# Editing a minibinder against a Shouchella DUF2487 domain-containing protein

The surface covered by this binder ran from a short strand, through a largely hydrophobic stretch of loop and helical turn, to a helix carrying both polar and nonpolar side chains. It belonged to a DUF2487 domain-containing protein from Shouchella, of which the sequence below may be a single domain.

Target sequence: MRFRAADIDTYLKAADYVDTALIPLMKTTWDTEVKTVTQAVEFTAQLADEMERQFHGRIMQFPAFTYAQSEPLSSRIDRLLGWAADLKAASFSHICLLTADGEWKTAENELDEMALFFVPALPLEFVEAKHRKEVMDGQLKQLIPFLSQLWQQKV

Starting binder, 69 residues: MLSPEKKKALKPFVRWIFFQLEMMDKSITFDYDEEIENITLEDVKDYANKLDPFFKELFKRLLDDFLNR

All structures and effects on binding described here came from computation, so they are plausible estimates rather than measurements.

The binder used its first and fourth helices. On helix 1, P12, F13 and W16 covered the target's L122 to V127 stretch, F19 lay against target F118 and P120, and M23 reached target F146. Helix 4 followed the target helix from Q142 back to H131, and the binder's C-terminal end rested on target F126. Each variant was made from, and compared with, the best design up to that point, called the parent sequence.

## K8S

K8S left predicted binding about the same. Neither lysine nor serine at this helix 1 position held a steady contact with the target, so there was apparently little to lose by removing the charge. The edit was not kept.

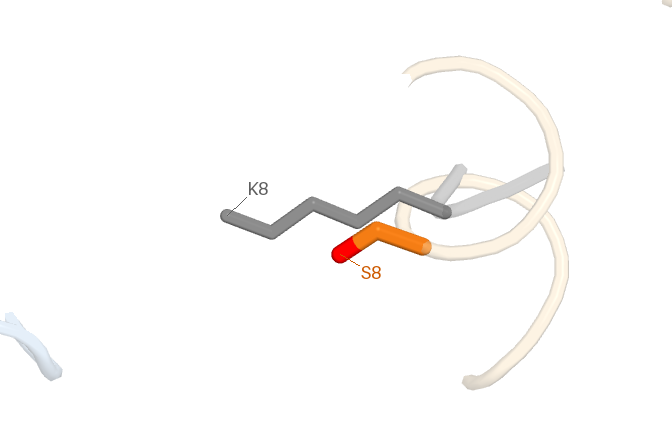
K8S, with the old side chain gray and the new one orange; target residues, blue in other close-ups, are too distant to be drawn. These views use one predicted model apiece and draw its polar contacts as dashes; the discussion ignores those that don't recur across predictions.

## F66T

F66T was predicted to weaken binding and was dropped. Binder F66, near the end of helix 4, had rested against target F126, and the threonine variant could not be placed reliably. A small, polar side chain was probably a poor replacement for an aromatic partner.

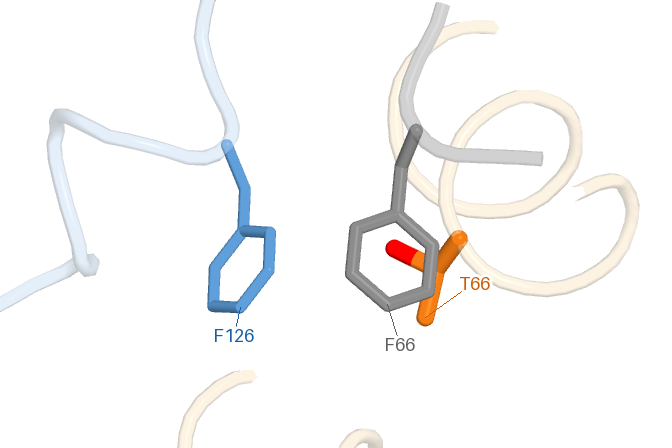
Binder edit F66T beside target F126.

## F54L/F55E/L62M

Predicted binding weakened with F54L/F55E/L62M, so the parent sequence stood. On helix 4, F54 and F55 had covered target G138, while L62 met target H131 and V135. No dependable pose emerged. Glycine leaves a flat patch that suits a ring, and glutamate may have been costly to bury there, but the edits' effects could not be separated.

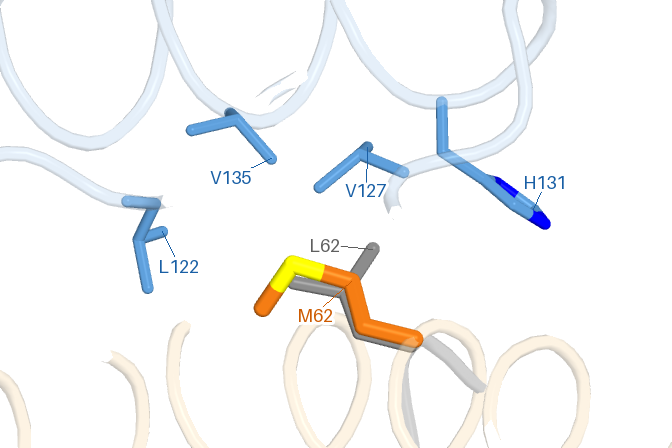
L62M, with the variant laid onto the earlier design's pose, near target L122, V127, H131 and V135.

## Q20A/L58R/D65S

Q20A/L58R/D65S was predicted to weaken binding greatly and was discarded. Binder Q20 had hydrogen-bonded to target Q139 and Q142, L58 had touched target E134 and V135, and D65 had hydrogen-bonded to target H131. The variant's placement was uncertain. Shortening the polar side chains or introducing a bulky charge beside the target's valine could each have hurt.

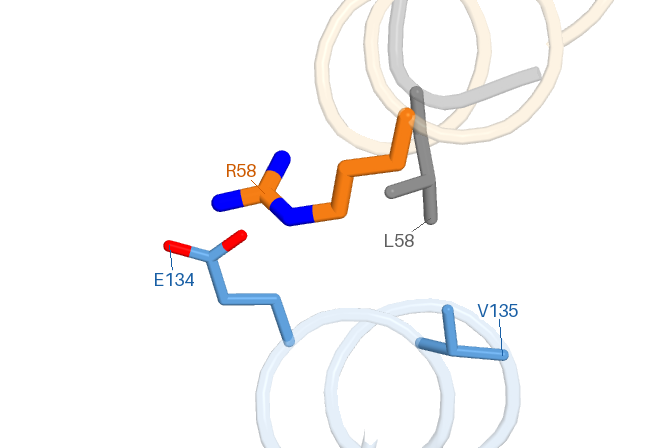
Binder edit L58R with target E134 and V135.

## Q20L/D52V/R61Y

A large predicted weakening also ruled out Q20L/D52V/R61Y, which had no clear binding mode. Leucine could not supply the side-chain hydrogen bonds of binder Q20, and tyrosine could not reproduce the salt bridge from binder R61 to target E134. D52, in a binder loop, had no steady target contact, so any effect there was probably indirect.

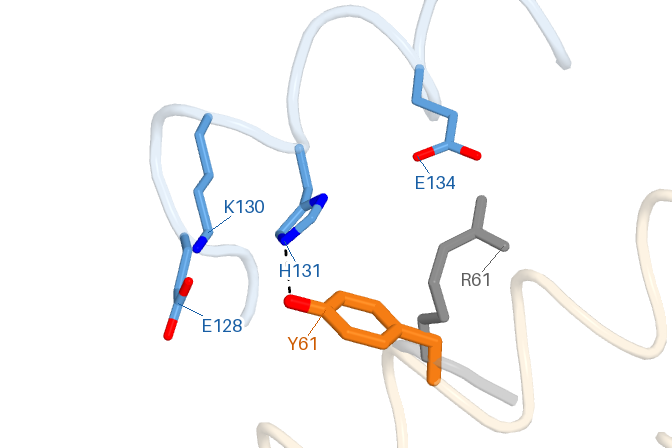
R61Y among target E128, K130, H131 and E134.

## F19Y/Q20N/F55L

F19Y/Q20N/F55L made no appreciable difference to predicted binding. Binder Y19 added a hydrogen bond to the backbone of target F118, the shorter N20 still bonded to target Q139 but no longer to Q142, and L55 maintained the packing on target G138 and Q142. Gains and losses may have cancelled, and the parent sequence was retained.

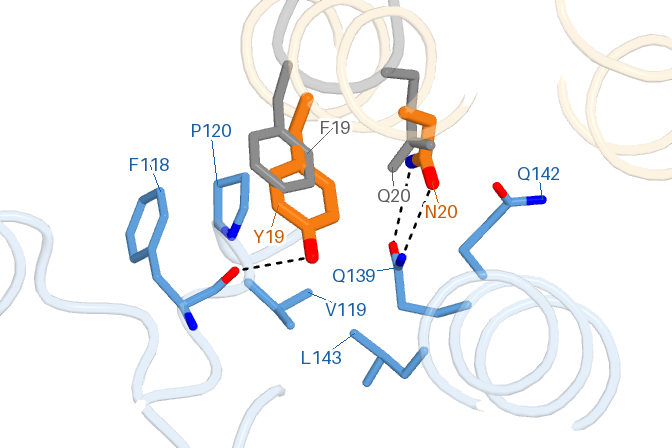
F19Y and Q20N with target F118, V119, P120, Q139 and Q142.

## F19Y/R61Q/R69Q

With F19Y/R61Q/R69Q, predicted binding was essentially unchanged, and nothing was carried forward. Binder Y19 again bonded to the target F118 backbone. Q61 stayed against target H131 without the salt bridge to E134, while Q69 bonded to the backbone of target F126 instead of E125. Neither arginine seemed indispensable in this combination.

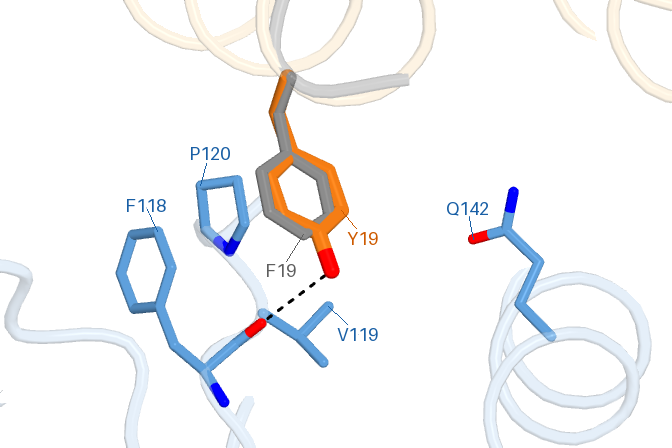
F19Y next to target F118, V119, P120 and Q142.

## F54I

F54I was predicted to be neutral for binding and was not adopted. Isoleucine covered target G138 as phenylalanine had, suggesting that this helix 4 position could manage with a hydrophobic side chain lacking a ring.

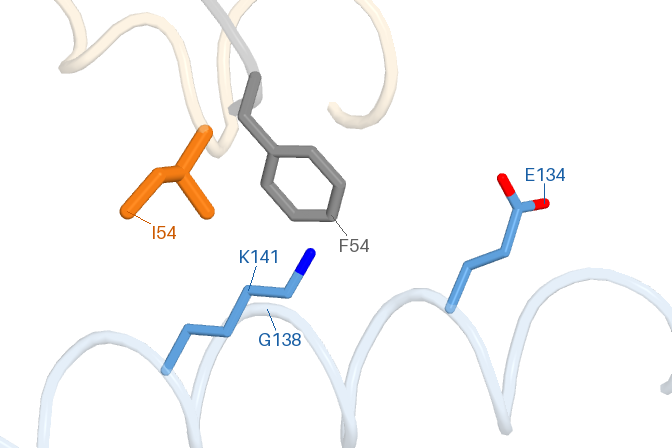
F54I near target E134, G138 and K141.

## M23G/F55L/L58I

M23G/F55L/L58I sharply weakened predicted binding and was rejected. Binder M23 had contacted target F146, with F55 and L58 lying along the same target helix, but the variant gave no trustworthy pose. Since F55L had been tolerated in another combination, suspicion fell on the others: glycine removes packing and destabilizes helices, while isoleucine moves bulk toward the backbone. Neither was tested alone.

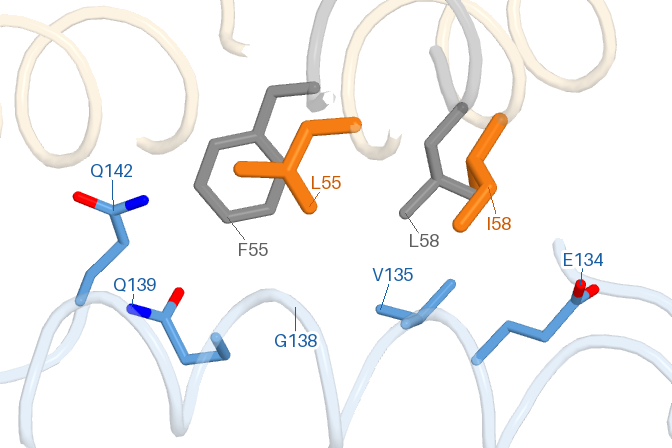
F55L and L58I with target E134, V135, G138, Q139 and Q142.

## L62K

Predicted binding held roughly level with L62K. Binder L62 had faced target H131 and V135, whereas lysine lay against target F126, V127 and E128, presumably using its hydrocarbon stem. Binder L58 lost its contacts, while K8 reached the target T32 backbone and W16 added target A121. The interface apparently adjusted without net benefit, and the parent sequence stayed.

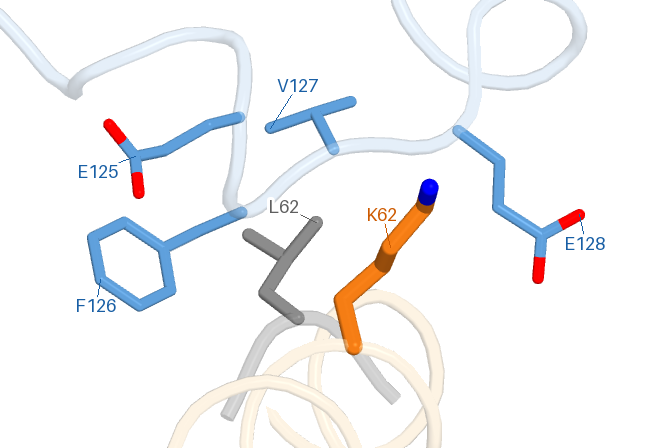
L62K, with the old binder laid onto the new pose, beside target E125, F126, V127 and E128.

## D65N

D65N was predicted to strengthen binding, and this variant became the parent sequence. On helix 4, aspartate had hydrogen-bonded to target H131 while sitting against target E128, a like charge. Asparagine instead bonded to the target F126 backbone. Its neutral amide can donate a hydrogen bond and may also have relieved repulsion.

Contacts shifted elsewhere too. Binder K8 gained a hydrogen bond to the target T32 backbone and a salt bridge with target E33, and L62 reached target L122. Binder A9, F54 and L58 lost touch with target F126, G138 and E134, respectively.

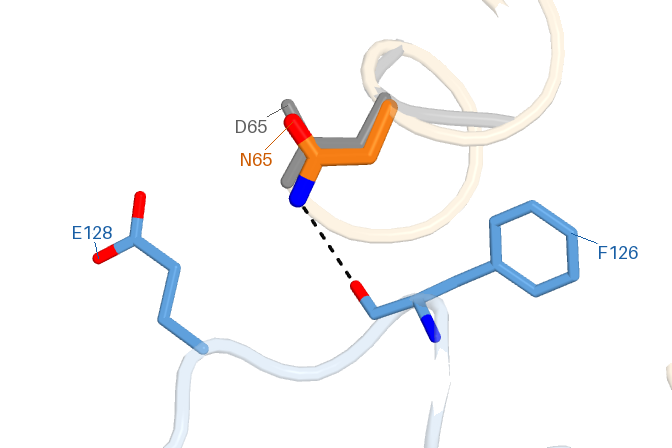
D65N, with the old binder laid onto the new pose, beside target F126 and E128.

## F13G/F55K/R69F

F13G/F55K/R69F was set aside after a steep fall in predicted binding, and its pose was unresolved. Binder F13 had covered target L122, P123 and F126, packing that glycine could not provide. The other edits put a charge where binder F55 had met target G138 and removed the arginine that now paired with target E125. Any of these could have contributed.

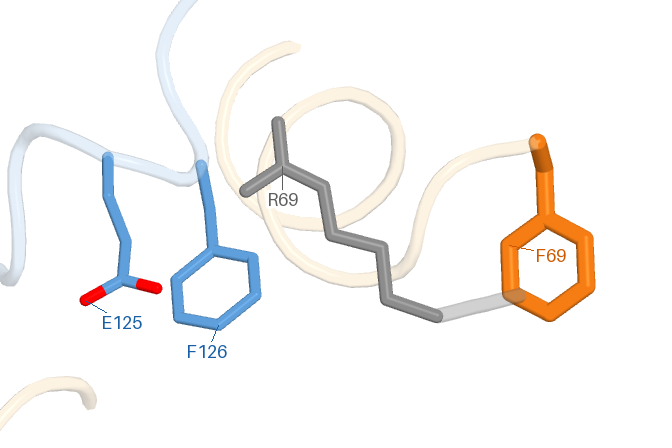
R69F, with the variant laid onto the earlier design's pose, near target E125 and F126.

## K8N/P12V/W16E

Binding was predicted to weaken severely with K8N/P12V/W16E, which was not kept. On helix 1, K8 had paired with target E33, P12 had rested on target P123, and W16 had combined packing on target L122 with a hydrogen bond to Q139. No reliable arrangement remained. A carboxylate facing the hydrophobic loop was a plausible cause, though not an isolated one.

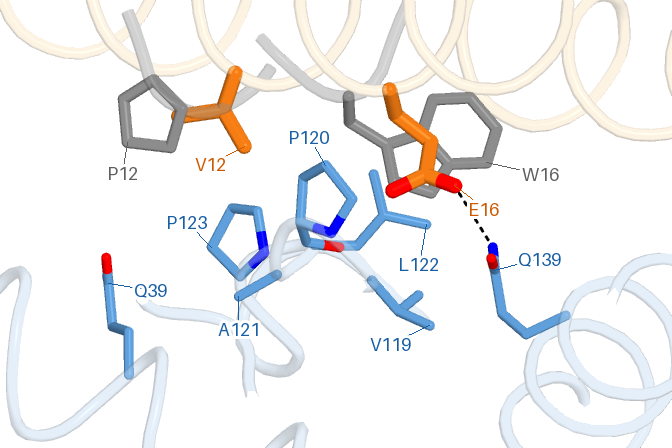
W16E and P12V with target Q39, V119 through P123, and Q139.

## W16F

W16F weakened predicted binding, so tryptophan stayed. Phenylalanine still touched target L122 and added target F43, but without the indole NH it could not hydrogen-bond to target Q139. Binder N65 also lost its bond to the target F126 backbone. Extra nonpolar contacts apparently did not compensate for these polar losses.

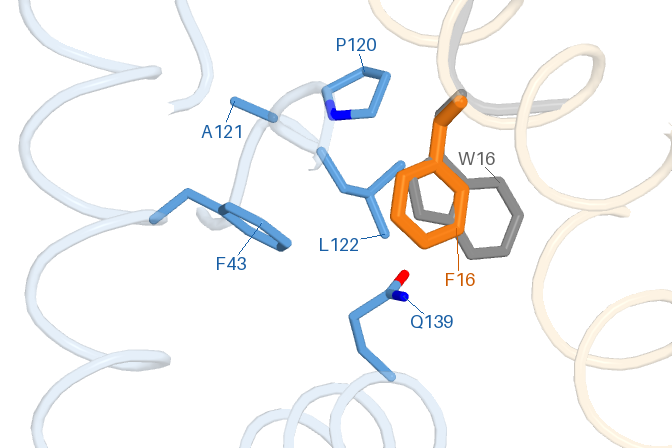
W16F among target F43, P120, A121, L122 and Q139.

## F19I/L58T/F66T

F19I/L58T/F66T was predicted to weaken binding drastically and went no further. Binder F19 had lain on target V119 and P120, L58 on target V135, and F66 on target F126. The variant could not be positioned with confidence. F66T had already been unfavorable alone, and every replacement was beta-branched, which may have strained the helices as well as reducing packing.

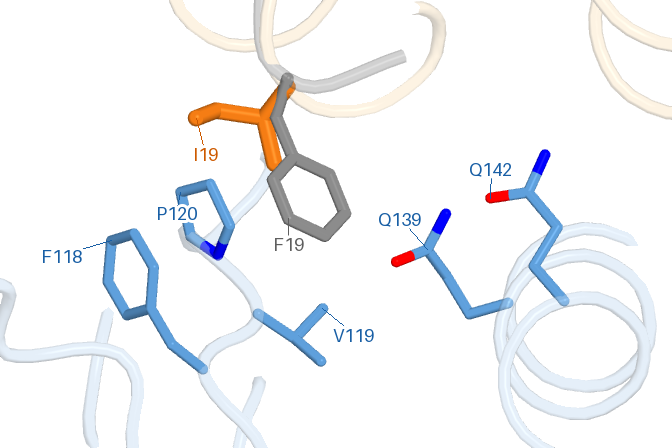
F19I with target F118, V119, P120, Q139 and Q142.

## N65M

N65M gave weaker predicted binding, leaving asparagine in place. Methionine leaned against target F126 and E128 but lacked the hydrogen bond to the F126 backbone. Because methionine is also uncharged, this suggested that asparagine's advantage involved its amide and went beyond simply removing a negative charge.

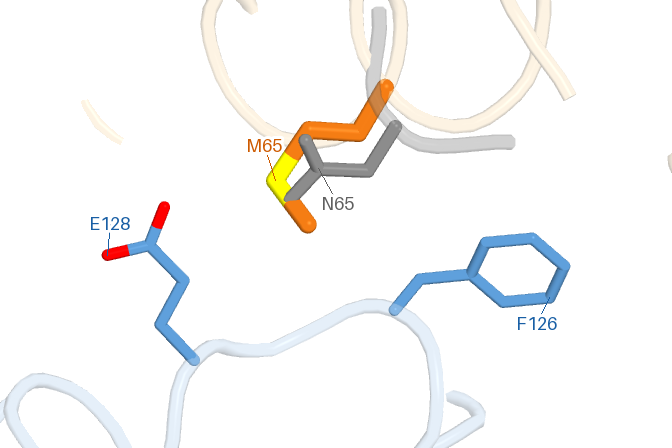
N65M beside target F126 and E128.

## Q20R

On its own, Q20R greatly weakened predicted binding and was discarded. This helix 1 glutamine had hydrogen-bonded to target Q142. Arginine may have been too long, or its charge too hard to accommodate, but without a dependable pose the contacts could not settle the cause.

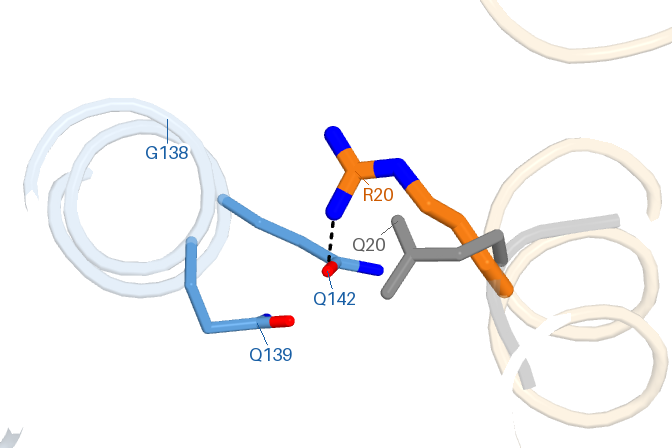
Q20R near target G138, Q139 and Q142.

## K8S/L58V/L62A

K8S/L58V/L62A was predicted to strengthen binding greatly, and all three edits joined D65N in the parent sequence. Binder S8 gave up the links to target T32 and E33. On helix 4, V58 kept target V135 and added V127, while A62 stayed on target F126 and V127 but released L122.

Other binder residues gained packing: F59 on target L122, F54 on target V135, and W16 on target A121. Smaller side chains may have let helix 4 settle closer and bring its aromatic residues into play. K8S had been neutral earlier, but K8 then had no steady contact, so the credit belonged to the combination.

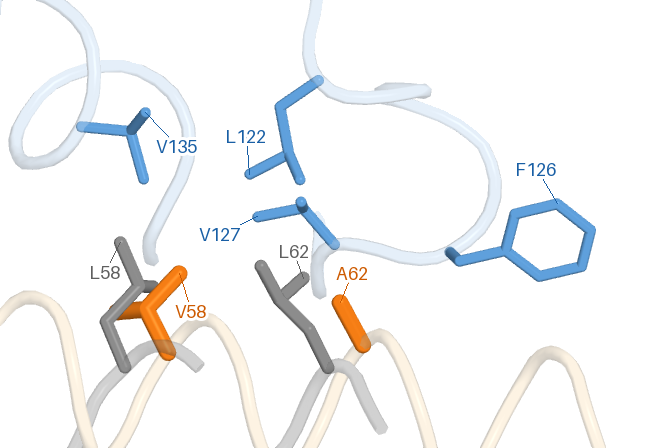
L62A and L58V with target L122, F126, V127 and V135.

## W16F/R61Q/R69N

Predicted binding weakened with W16F/R61Q/R69N, and the parent sequence was kept. Binder F16 held on to target L122 but lost A121 and the hydrogen bond to Q139. Binder N69 lacked the salt bridge to target E125 and only grazed F126, while binder position 61 was marginal before and after. F54 also lost target V135. The result agreed with W16F alone, although the other edits may have contributed.

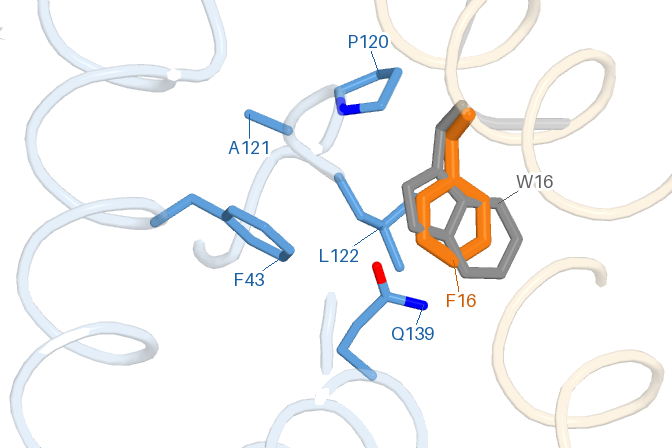
W16F shown with target F43, P120, A121, L122 and Q139.

## The final design and what this target wanted

The best design carried K8S/L58V/L62A/D65N. It had a confidently modelled interface and was predicted to bind far more strongly than the start.

Final sequence: MLSPEKKSALKPFVRWIFFQLEMMDKSITFDYDEEIENITLEDVKDYANKLDPFFKEVFKRALDNFLNR

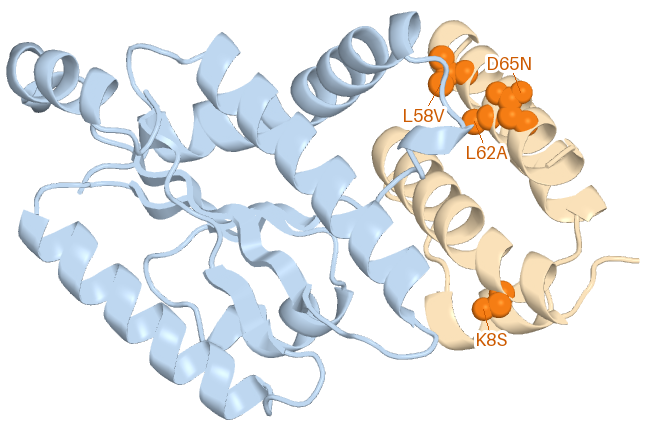
The whole final complex, with the target pale blue, the binder pale orange and side chains that differ from the start as orange spheres.

The predictions favored hydrophobic cover over the target's F118 to V127 stretch, supplied by binder P12, F13, W16, F19, F59 and F66. Single edits supported tryptophan at 16, which also bonded to target Q139, and phenylalanine at 66 against target F126. Tyrosine was tolerated at 19 in combinations. Along the target helix, binder M23, F54 and F55 provided nonpolar packing, with isoleucine acceptable at 54. Small nonpolar residues at binder 58 and 62 did best, though only tested together and alongside K8S.

Among polar contacts, the predictions favored neutral amides at binder 65, for the target F126 backbone, and at binder 20, facing the target's glutamines. Binder R69 paired with target E125, but its contribution was never isolated. The clearest things to avoid were arginine at 20, phenylalanine at 16, threonine at 66, and aspartate or methionine at 65. On the weaker evidence of combined edits, the predictions also disfavored glycine at binder 13 or 23 and charged side chains at binder 16, 55 or 58.